Side-chain changes in a minibinder against a bacterial NYN domain protein

The target was a bacterial NYN domain-containing protein, represented by this sequence: MANLLYVDNSNVWIEGMHVAAFASGMVPDVWTAVKGNVCDHSWKLDFGKLFQFAGGEKAEVRKAALFGSRPPKNDSLWVAAQKNGFEVTTYDRNVANAEKKIDTDIVATMIEDSYEILQPGDEVTLVSGDSDYVPAIEKLKKRGIAVHVVFWKHAARELKEAASTFTELDPYLDHLKR

The starting binder was a helical minibinder of 76 residues: SREIWMRILPLMSERRQLFRRKRKLQKQNVAAVAAFGPGAARSPDAKRRDAEAEVIEEQMRQTLARLEEVQAEPDQ

Here is the predicted structure of the unmutated complex.
């Protein structure tokens, strides 16, 4: 049985900083942090723990792909992700519609991999909260591929409903911190 | 703490294994319908598999509740 792991790093990281802002008392709820872009920048994601939580043992994850927005000079971040088992693709955060391009490329990669690597009964784990993934999830499920979504509780409702399982990260916020 | 984290990870694995068992039962029901027609969904075997899947769903909920208890424990 194959399991493929896909991570939208900016999505999980930025929304994690919103959850952390709520947890540290900077805002009264997560939605206030999202609307106001209030971030607890002291919270930094541990890629190894995310890999373990979402994907499991490295031997059980046939491919782990992480899609990141590149600040101009933070190559050490991507090296850390690679050391924890991720294949890293980066995007220039200054390009217009960068978030949509990232989502589109993740979807394209998941669908291509599903034909090249997966069989019915195999699994995909997606770490993203965006409802743009719903059509891809539905197509994978029609082919007998389970899609596990792992994200913060405030993920899009339609995404949580489409997923084969949904696991919220919020209780594990401090454990996932670097 | 690392000790708490090392207790969380096996519970995540257990939840994933329960999901796989449930899914296998559901696939067997789909295969029975494909082989024997829609009436197979009401057979004694299909009803047994449905009941087992409901038990597994409860076990998955219990595993998640246990995860939340473990992550909330004080540091050692």
């Amino acid at each position: 049985m194959a399991n493929l792991l896909y991570v939208d790093n900016s999505n999980v990281w930025i929304e994690g900083m919103h959850v952390a802002a709520f947890a540290s008392g900077m805002v009264p709820d997560v939605w206030t942090a999202v609307k106001g872009n209030v971030c607890d920048h002291s919270w930094k994601l541990d890629f190894g723990k995310l890999f373990q939580f979402a994907g499991g043992e490295k031997a059980e994850v046939r491919k782990a792909a992480l899609f990141g927005s590149r600040p101009p000079k933070n190559d050490s971040l991507w090296v850390a992700a690679q050391k924890n088992g991720f294949e890293v693709t980066t995007y220039d955060r200054n390009v217009a519609n960068a978030e949509k391009k990232i989502d589109t490329d993740i979807v394209a990669t998941m669908i291509e991999d599903s034909y090249e690597i997966l069989q019915p009964g195999d699994e995909v784990t997606l770490v993203s909260g965006d409802s743009d993934y719903v059509p891809a999830i539905e197509k994978l499920k029609k082919r007998g591929i389970a899609v596990h979504v792992v994200f913060w509780k405030h993920a899009a409702r339609e995404l949580k409903e489409a997923a084969s399982t949904f696991t919220e990260l919020d209780p594990y916020l401090d454990h996932l911190k670097r | 703490s690392r000790e708490i984290w090392m207790r969380i990870l096996p519970l995540m694995s257990e939840r994933r294994q329960l999901f796989r068992r449930k899914r296998k039962l559901q696939k067997q029901n789909v295969a029975a319908v494909a082989a024997f027609g829609p009436g197979a969904a009401r057979s004694p075997d299909a009803k047994r598999r449905d009941a087992e899947a409901e038990v597994i769903e409860e076990q998955m909920r219990q595993t998640l509740a246990r995860l939340e208890e473990v992550q909330a424990e004080p540091d050692q």

All structures and binding effects described here were computed, and none was measured.

The site spanned helices, strands and loops of the target. One end of the binder's first helix lay against a largely aromatic patch around the target's Phe53, Tyr172 and His175. From there it crossed strands carrying Ala146, His148 and Thr167 and reached Glu123 and the neighbouring loops. The binder's third helix sat beside the target's Pro171 and Tyr172. Each round made one change to the baseline, meaning the best design so far, and was compared with it.

Round 1 changed the binder's Ile8 to Leu. The isoleucine had nestled against the target's Phe53, Tyr172 and His175. Relative to the baseline, predicted affinity fell sharply, and the variant could not be placed on the target with confidence. The two side chains are equal in size and differ in where they branch, which suggests that this patch was sensitive to shape.

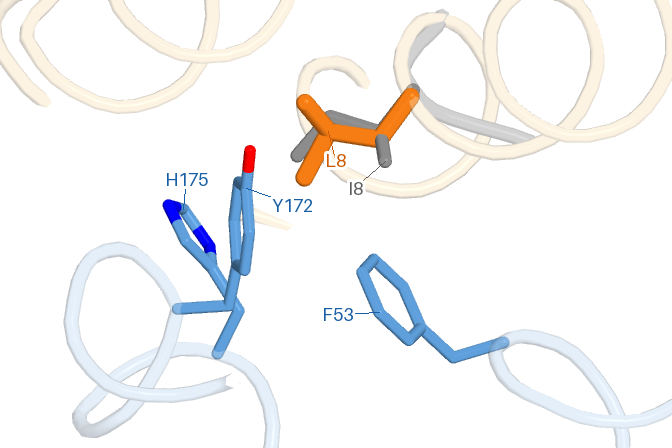
Binder Ile8 to Leu, with the old side chain in gray, the new one in orange and the target's Phe53, Tyr172 and His175 in blue. Dashes in these pictures mark polar contacts in a single prediction; the text follows the consensus of the predictions, so the two can differ.

Round 2 changed the binder's Phe19 to Asn, replacing a ring that rested on the target's Ala146, His148, Ser164 and Thr165. What this produced was much weaker predicted binding, with no reliable bound structure. A small polar amide probably could not cover the surface that the flat, nonpolar ring had fitted.

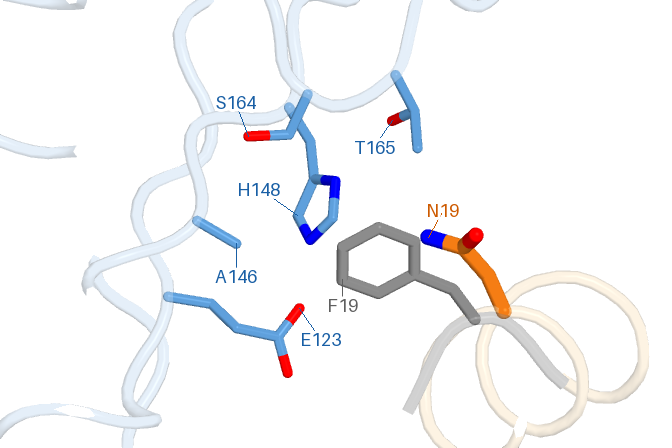
Phe19 to Asn, beside the target's Ala146, His148, Ser164 and Thr165.

In round 3, the binder's Trp5 went to Ser. The tryptophan had lain against the target's Lys49, Phe53 and His175 and formed a hydrogen bond with Gln52. The thing to know about this change is that it greatly weakened the modelled interaction. No convincing complex emerged, most likely because serine left empty the space that a large aromatic side chain had filled.

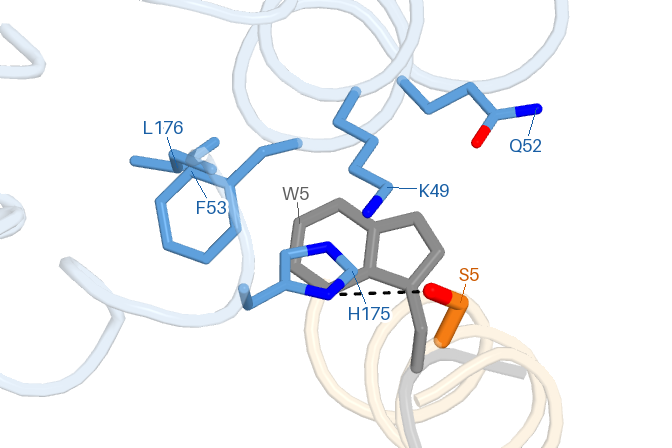
Trp5 to Ser, among the target's Lys49, Gln52, Phe53, His175 and Leu176.

Consider round 4, Phe19 to Tyr, which added a hydroxyl to the binder's ring over the target's Ala146, His148, Ser164 and Thr165. Computed affinity was far below the baseline's, and the binder's placement became uncertain. An aromatic ring alone was apparently not enough. The hydroxyl may have lacked room, or been buried without a hydrogen-bonding partner.

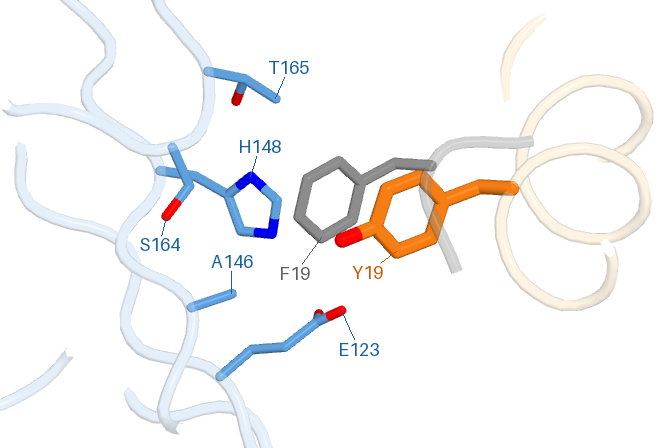
Phe19 to Tyr, overlaid on the baseline's pose, with the target's Ala146, His148, Ser164 and Thr165.

Round 5 changed the binder's Arg15 to Ala, where the arginine had made a hydrogen bond to the target's Thr167. The result was much weaker predicted binding and no dependable docking position. Alanine has neither arginine's reach nor its polar tip, so losing the link to the target's strand is a plausible cause.

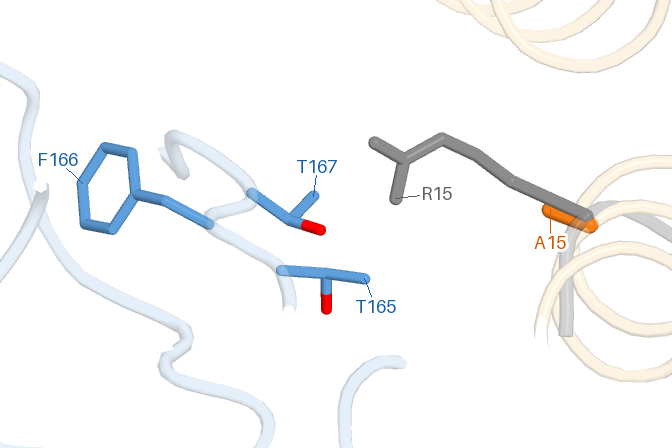
Arg15 to Ala, overlaid on the baseline's pose, with the target's Thr165, Phe166 and Thr167.

Round 6 changed the binder's Arg16 to Lys. The arginine had only brushed the target's Ala54. This change weakened the predicted interaction and left the bound arrangement in doubt. So faint a contact does not explain the loss, although with the positive charge retained, arginine's length or its broader hydrogen-bonding group may have mattered.

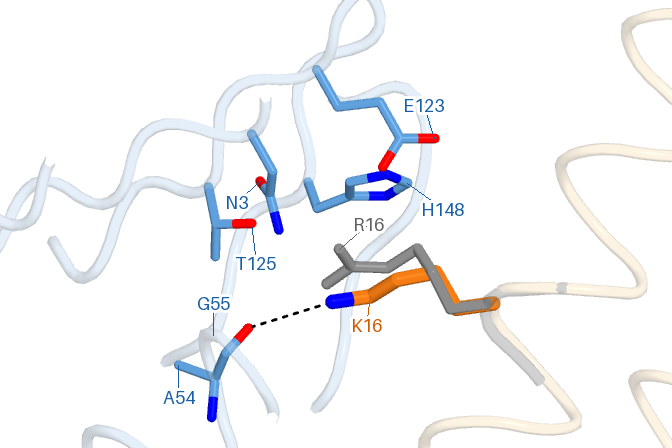
Arg16 to Lys, near the target's Asn3, Ala54, Glu123, Thr125 and His148.

In round 7, the binder's Leu9, which leaned on the target's Gln52, went to Ser. Against the baseline, expected affinity dropped steeply, and there was no trustworthy complex to inspect. Serine offers little nonpolar surface and is less favorable in a helix than leucine, and either could have contributed.

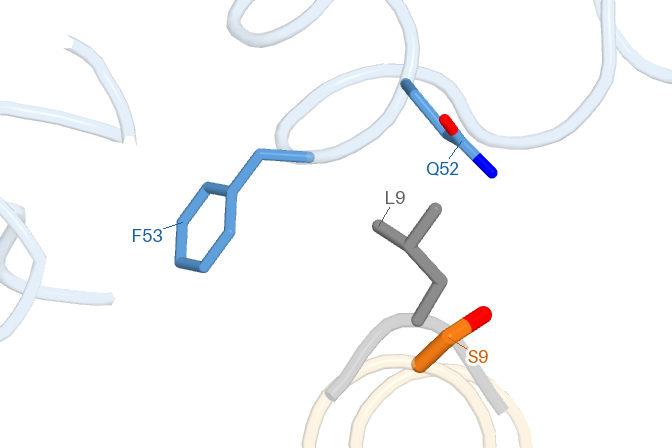
Leu9 to Ser, next to the target's Gln52 and Phe53.

Round 8 changed the binder's Phe19 to Leu, putting a branched hydrocarbon where the ring had met the target's Ala146, His148, Ser164 and Thr165. What came of it was far weaker modelled binding, without a well-defined position on the target. Being hydrophobic evidently did not suffice, perhaps because leucine lacks a broad, flat face. The starting design was still the baseline.

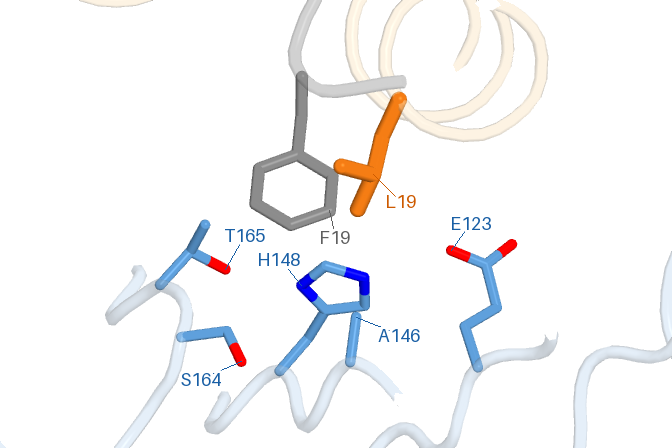
Phe19 to Leu, with the target's Ala146, His148, Ser164 and Thr165.

Round 9 changed the binder's Lys27 to Arg, at a spot where the lysine had grazed the target's loop residues Pro120 and Gly121. This change strengthened the predicted interaction and was carried into the baseline. The arginine settled against both residues, while the binder's Arg23 lost its packing on the target's Gly121 and its hydrogen bonds to the backbone of Gly121 and Asp122. Arginine's flat guanidinium group may have covered the loop well enough to outweigh those losses.

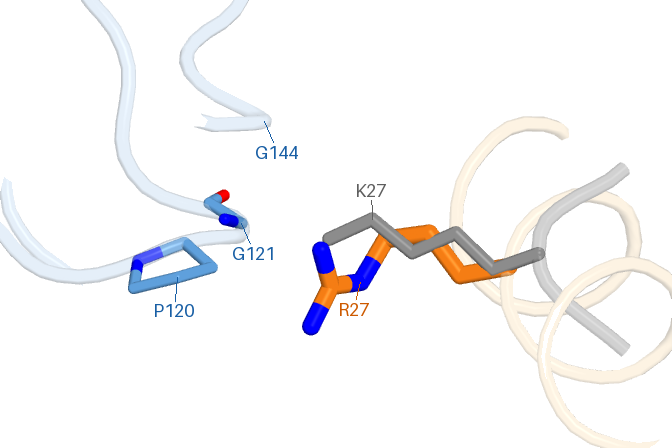
Lys27 to Arg, alongside the target's Pro120, Gly121 and Gly144.

Take round 10, Leu67 to Tyr, in the binder's third helix, where the leucine had made only glancing contact with the target's Tyr172. Predicted affinity was much lower than that of the new baseline, and the variant had no clear binding position. The old contact says little about why, but a bulky ring might have crowded Tyr172 or the binder's own helices.

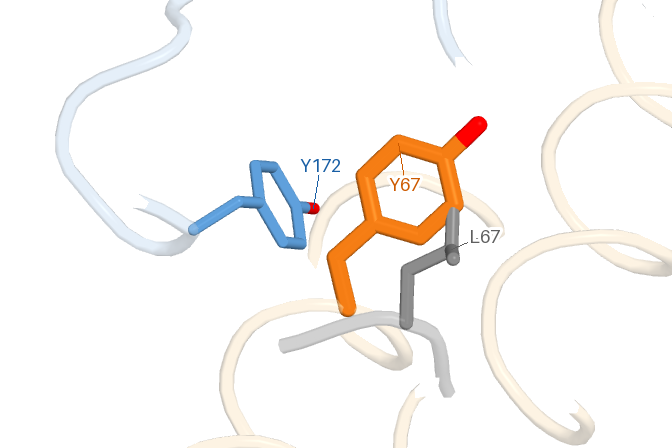
Leu67 to Tyr, near the target's Tyr172.

Round 11 changed the binder's Phe19 to Val. In this baseline, the ring lay on the target's Ala146, His148 and Thr165. The change produced far weaker computed binding, and the complex could not be modelled reliably. Valine was probably too short to span that surface, and its branching close to the backbone is a poor match for a helix.

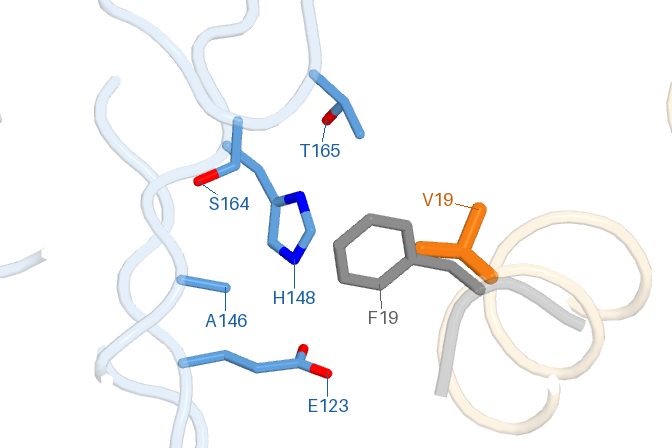
Phe19 to Val, shown with the target's Ala146, His148, Ser164 and Thr165.

In round 12, the binder's Gln71 went to Ala. The glutamine had rested against the target's Pro171 and Tyr172, with a backbone hydrogen bond to His175. The point to note is that this greatly strengthened the predicted interaction, and Ala71 joined Arg27 in the baseline. Alanine kept all of those contacts, and the binder's Glu68 now also met the target's Pro171. A small, helix-favoring residue may have let the third helix sit more snugly, with no flexible amide to accommodate.

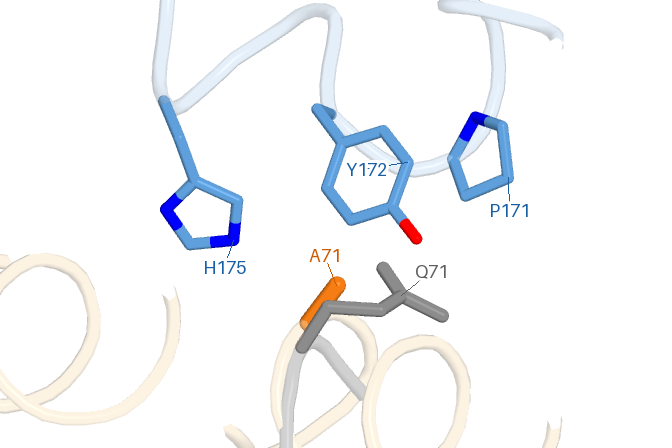
Gln71 to Ala, beside the target's Pro171, Tyr172 and His175.

Round 13 changed the binder's Trp5 to Phe. By then the tryptophan touched the target's Lys49, Phe53, His175 and Leu176 and was hydrogen bonded to Gln52. Relative to the baseline, predicted affinity was about the same, and Trp5 stayed. Phenylalanine kept only the contacts with Lys49 and His175. Elsewhere, the binder's Arg16 gained a hydrogen bond to the target's Thr125 and contact with His148, while the binder's Arg15 lost its bond to the target's Thr167. A smaller aromatic ring seemed adequate, though these gains and losses may simply have balanced.

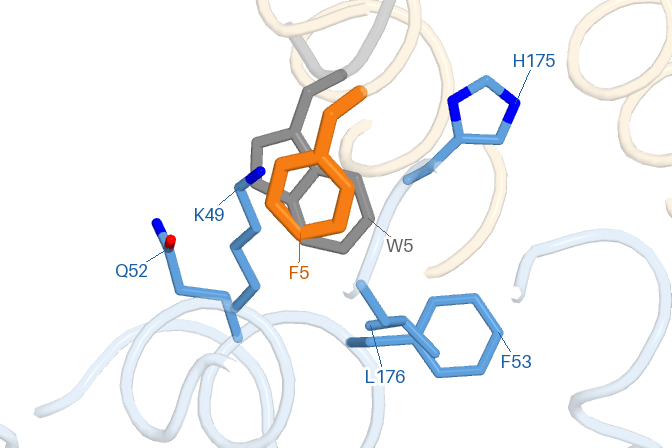
Trp5 to Phe, among the target's Lys49, Gln52, Phe53, His175 and Leu176.

Round 14 changed the binder's Arg23 to Pro, where the arginine had hydrogen bonded to the backbone of the target's Gly144. What followed was much weaker predicted binding. Proline made no lasting contact with the target. The binder's Ile8 also came away from the target's Tyr172, as did the binder's Arg27 from the target's Pro120. Proline cannot donate the backbone hydrogen bond a helix relies on, so a distorted helix could explain losses so far apart.

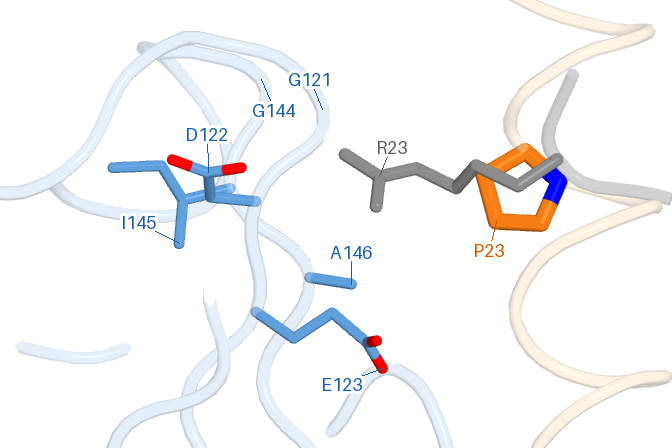
Arg23 to Pro, with the target's Gly121 through Glu123 and Gly144 through Ala146.

In round 15, the binder's Leu67, still just skimming the target's Tyr172, went to Phe. This severely weakened the modelled interaction and gave no credible bound structure. Since phenylalanine fared like tyrosine, ring bulk was a likelier culprit than the hydroxyl.

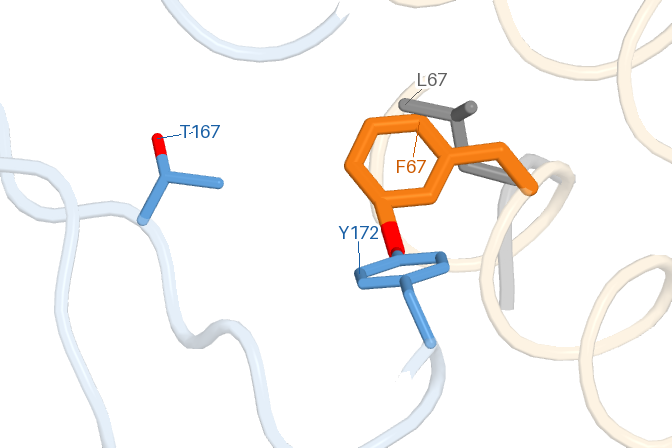
Leu67 to Phe, near the target's Thr167 and Tyr172.

Consider round 16, Ala35 to Glu, far along the binder's first helix, where the alanine had no persistent contact with the target. Expected affinity was essentially unchanged, and the baseline kept Ala35. The glutamate found no regular partner either, presumably because it lay too far from the target for its charge to matter.

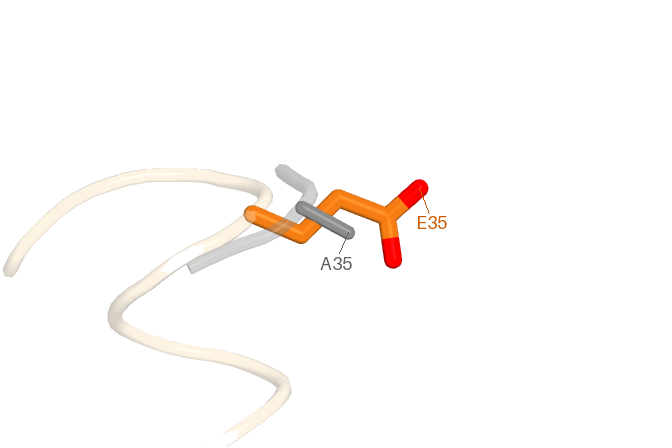
Ala35 to Glu, with no target residue close enough to be drawn.

Round 17 changed the binder's Ile8 to Asn, at the position facing the target's Phe53, Tyr172 and His175. It produced far weaker predicted binding, with the binder's position unresolved. Burying an amide among those rings would probably cost hydrogen bonds to water without repaying them. Together with the leucine result, this suggested a need for both nonpolar character and a particular shape.

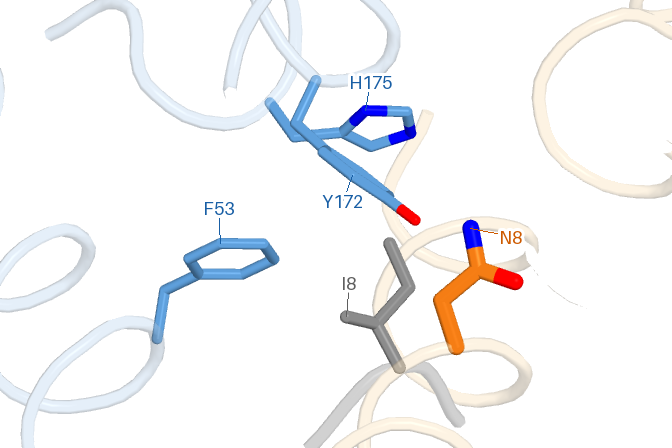
Ile8 to Asn, with the target's Phe53, Tyr172 and His175.

Round 18 changed the binder's Leu67 to Ala, shortening the side chain that lightly touched the target's Tyr172. The thing to know here is that the predicted interaction grew stronger, and the change was kept. Alanine also only grazed Tyr172, but the binder's Arg16 gained a hydrogen bond to the target's Thr125 and packed against His148. Less bulk may have let the binder settle differently. The same Arg16 contacts had appeared in round 13 without a net gain, however, so they may not be the whole explanation.

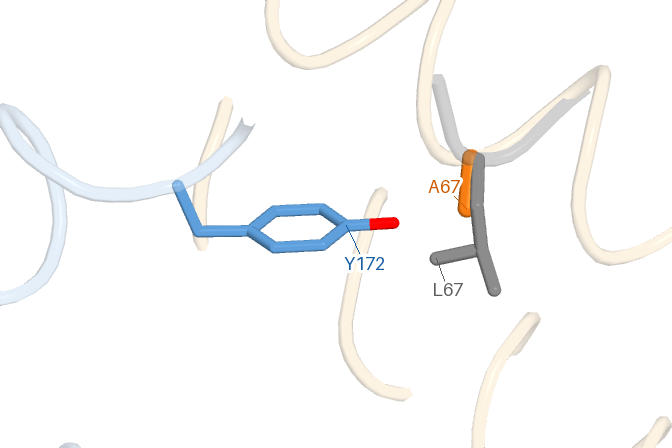
Leu67 to Ala, next to the target's Tyr172.

The best design overall combined Lys27 to Arg, Gln71 to Ala and Leu67 to Ala. It was predicted to bind far better than the start, with a confidently modelled interface, and had this sequence: SREIWMRILPLMSERRQLFRRKRKLQRQNVAAVAAFGPGAARSPDAKRRDAEAEVIEEQMRQTLARAEEVAAEPDQ

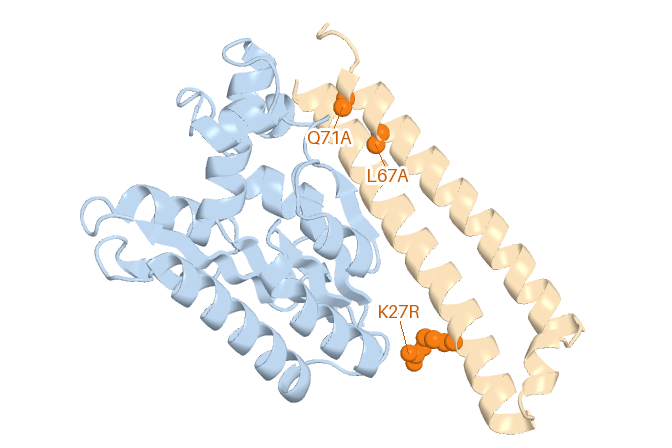
The whole final complex, with the target in pale blue, the binder in pale orange and the changed side chains Arg27, Ala67 and Ala71 as orange spheres.

For this target, the predictions favored an interface carried by the binder's first helix. Around the target's Gln52, Phe53 and His175, they preferred an aromatic ring at binder position 5, isoleucine at 8 and leucine at 9, with the untested Ile4 and Met12 packing alongside. Over the target's Ala146 and His148, they favored phenylalanine at binder position 19 above every replacement tried.

Arginines supplied most of the polar links. In the final model, the binder's Arg15 bonded to the target's Thr167, its Arg16 and untested Arg20 formed salt bridges with the target's Glu123, and its Arg23 reached the target's backbone at Asp122 and Gly144. Arginine was also preferred to lysine at binder position 27, although its loop packing was not among the final model's steady contacts.

On the third helix, near the target's Tyr172, the predictions favored small side chains, with alanine at binder positions 67 and 71. They argued against aromatic bulk at 67, proline at 23, alanine at 15, lysine at 16, and small polar residues at 5, 8, 9 or 19.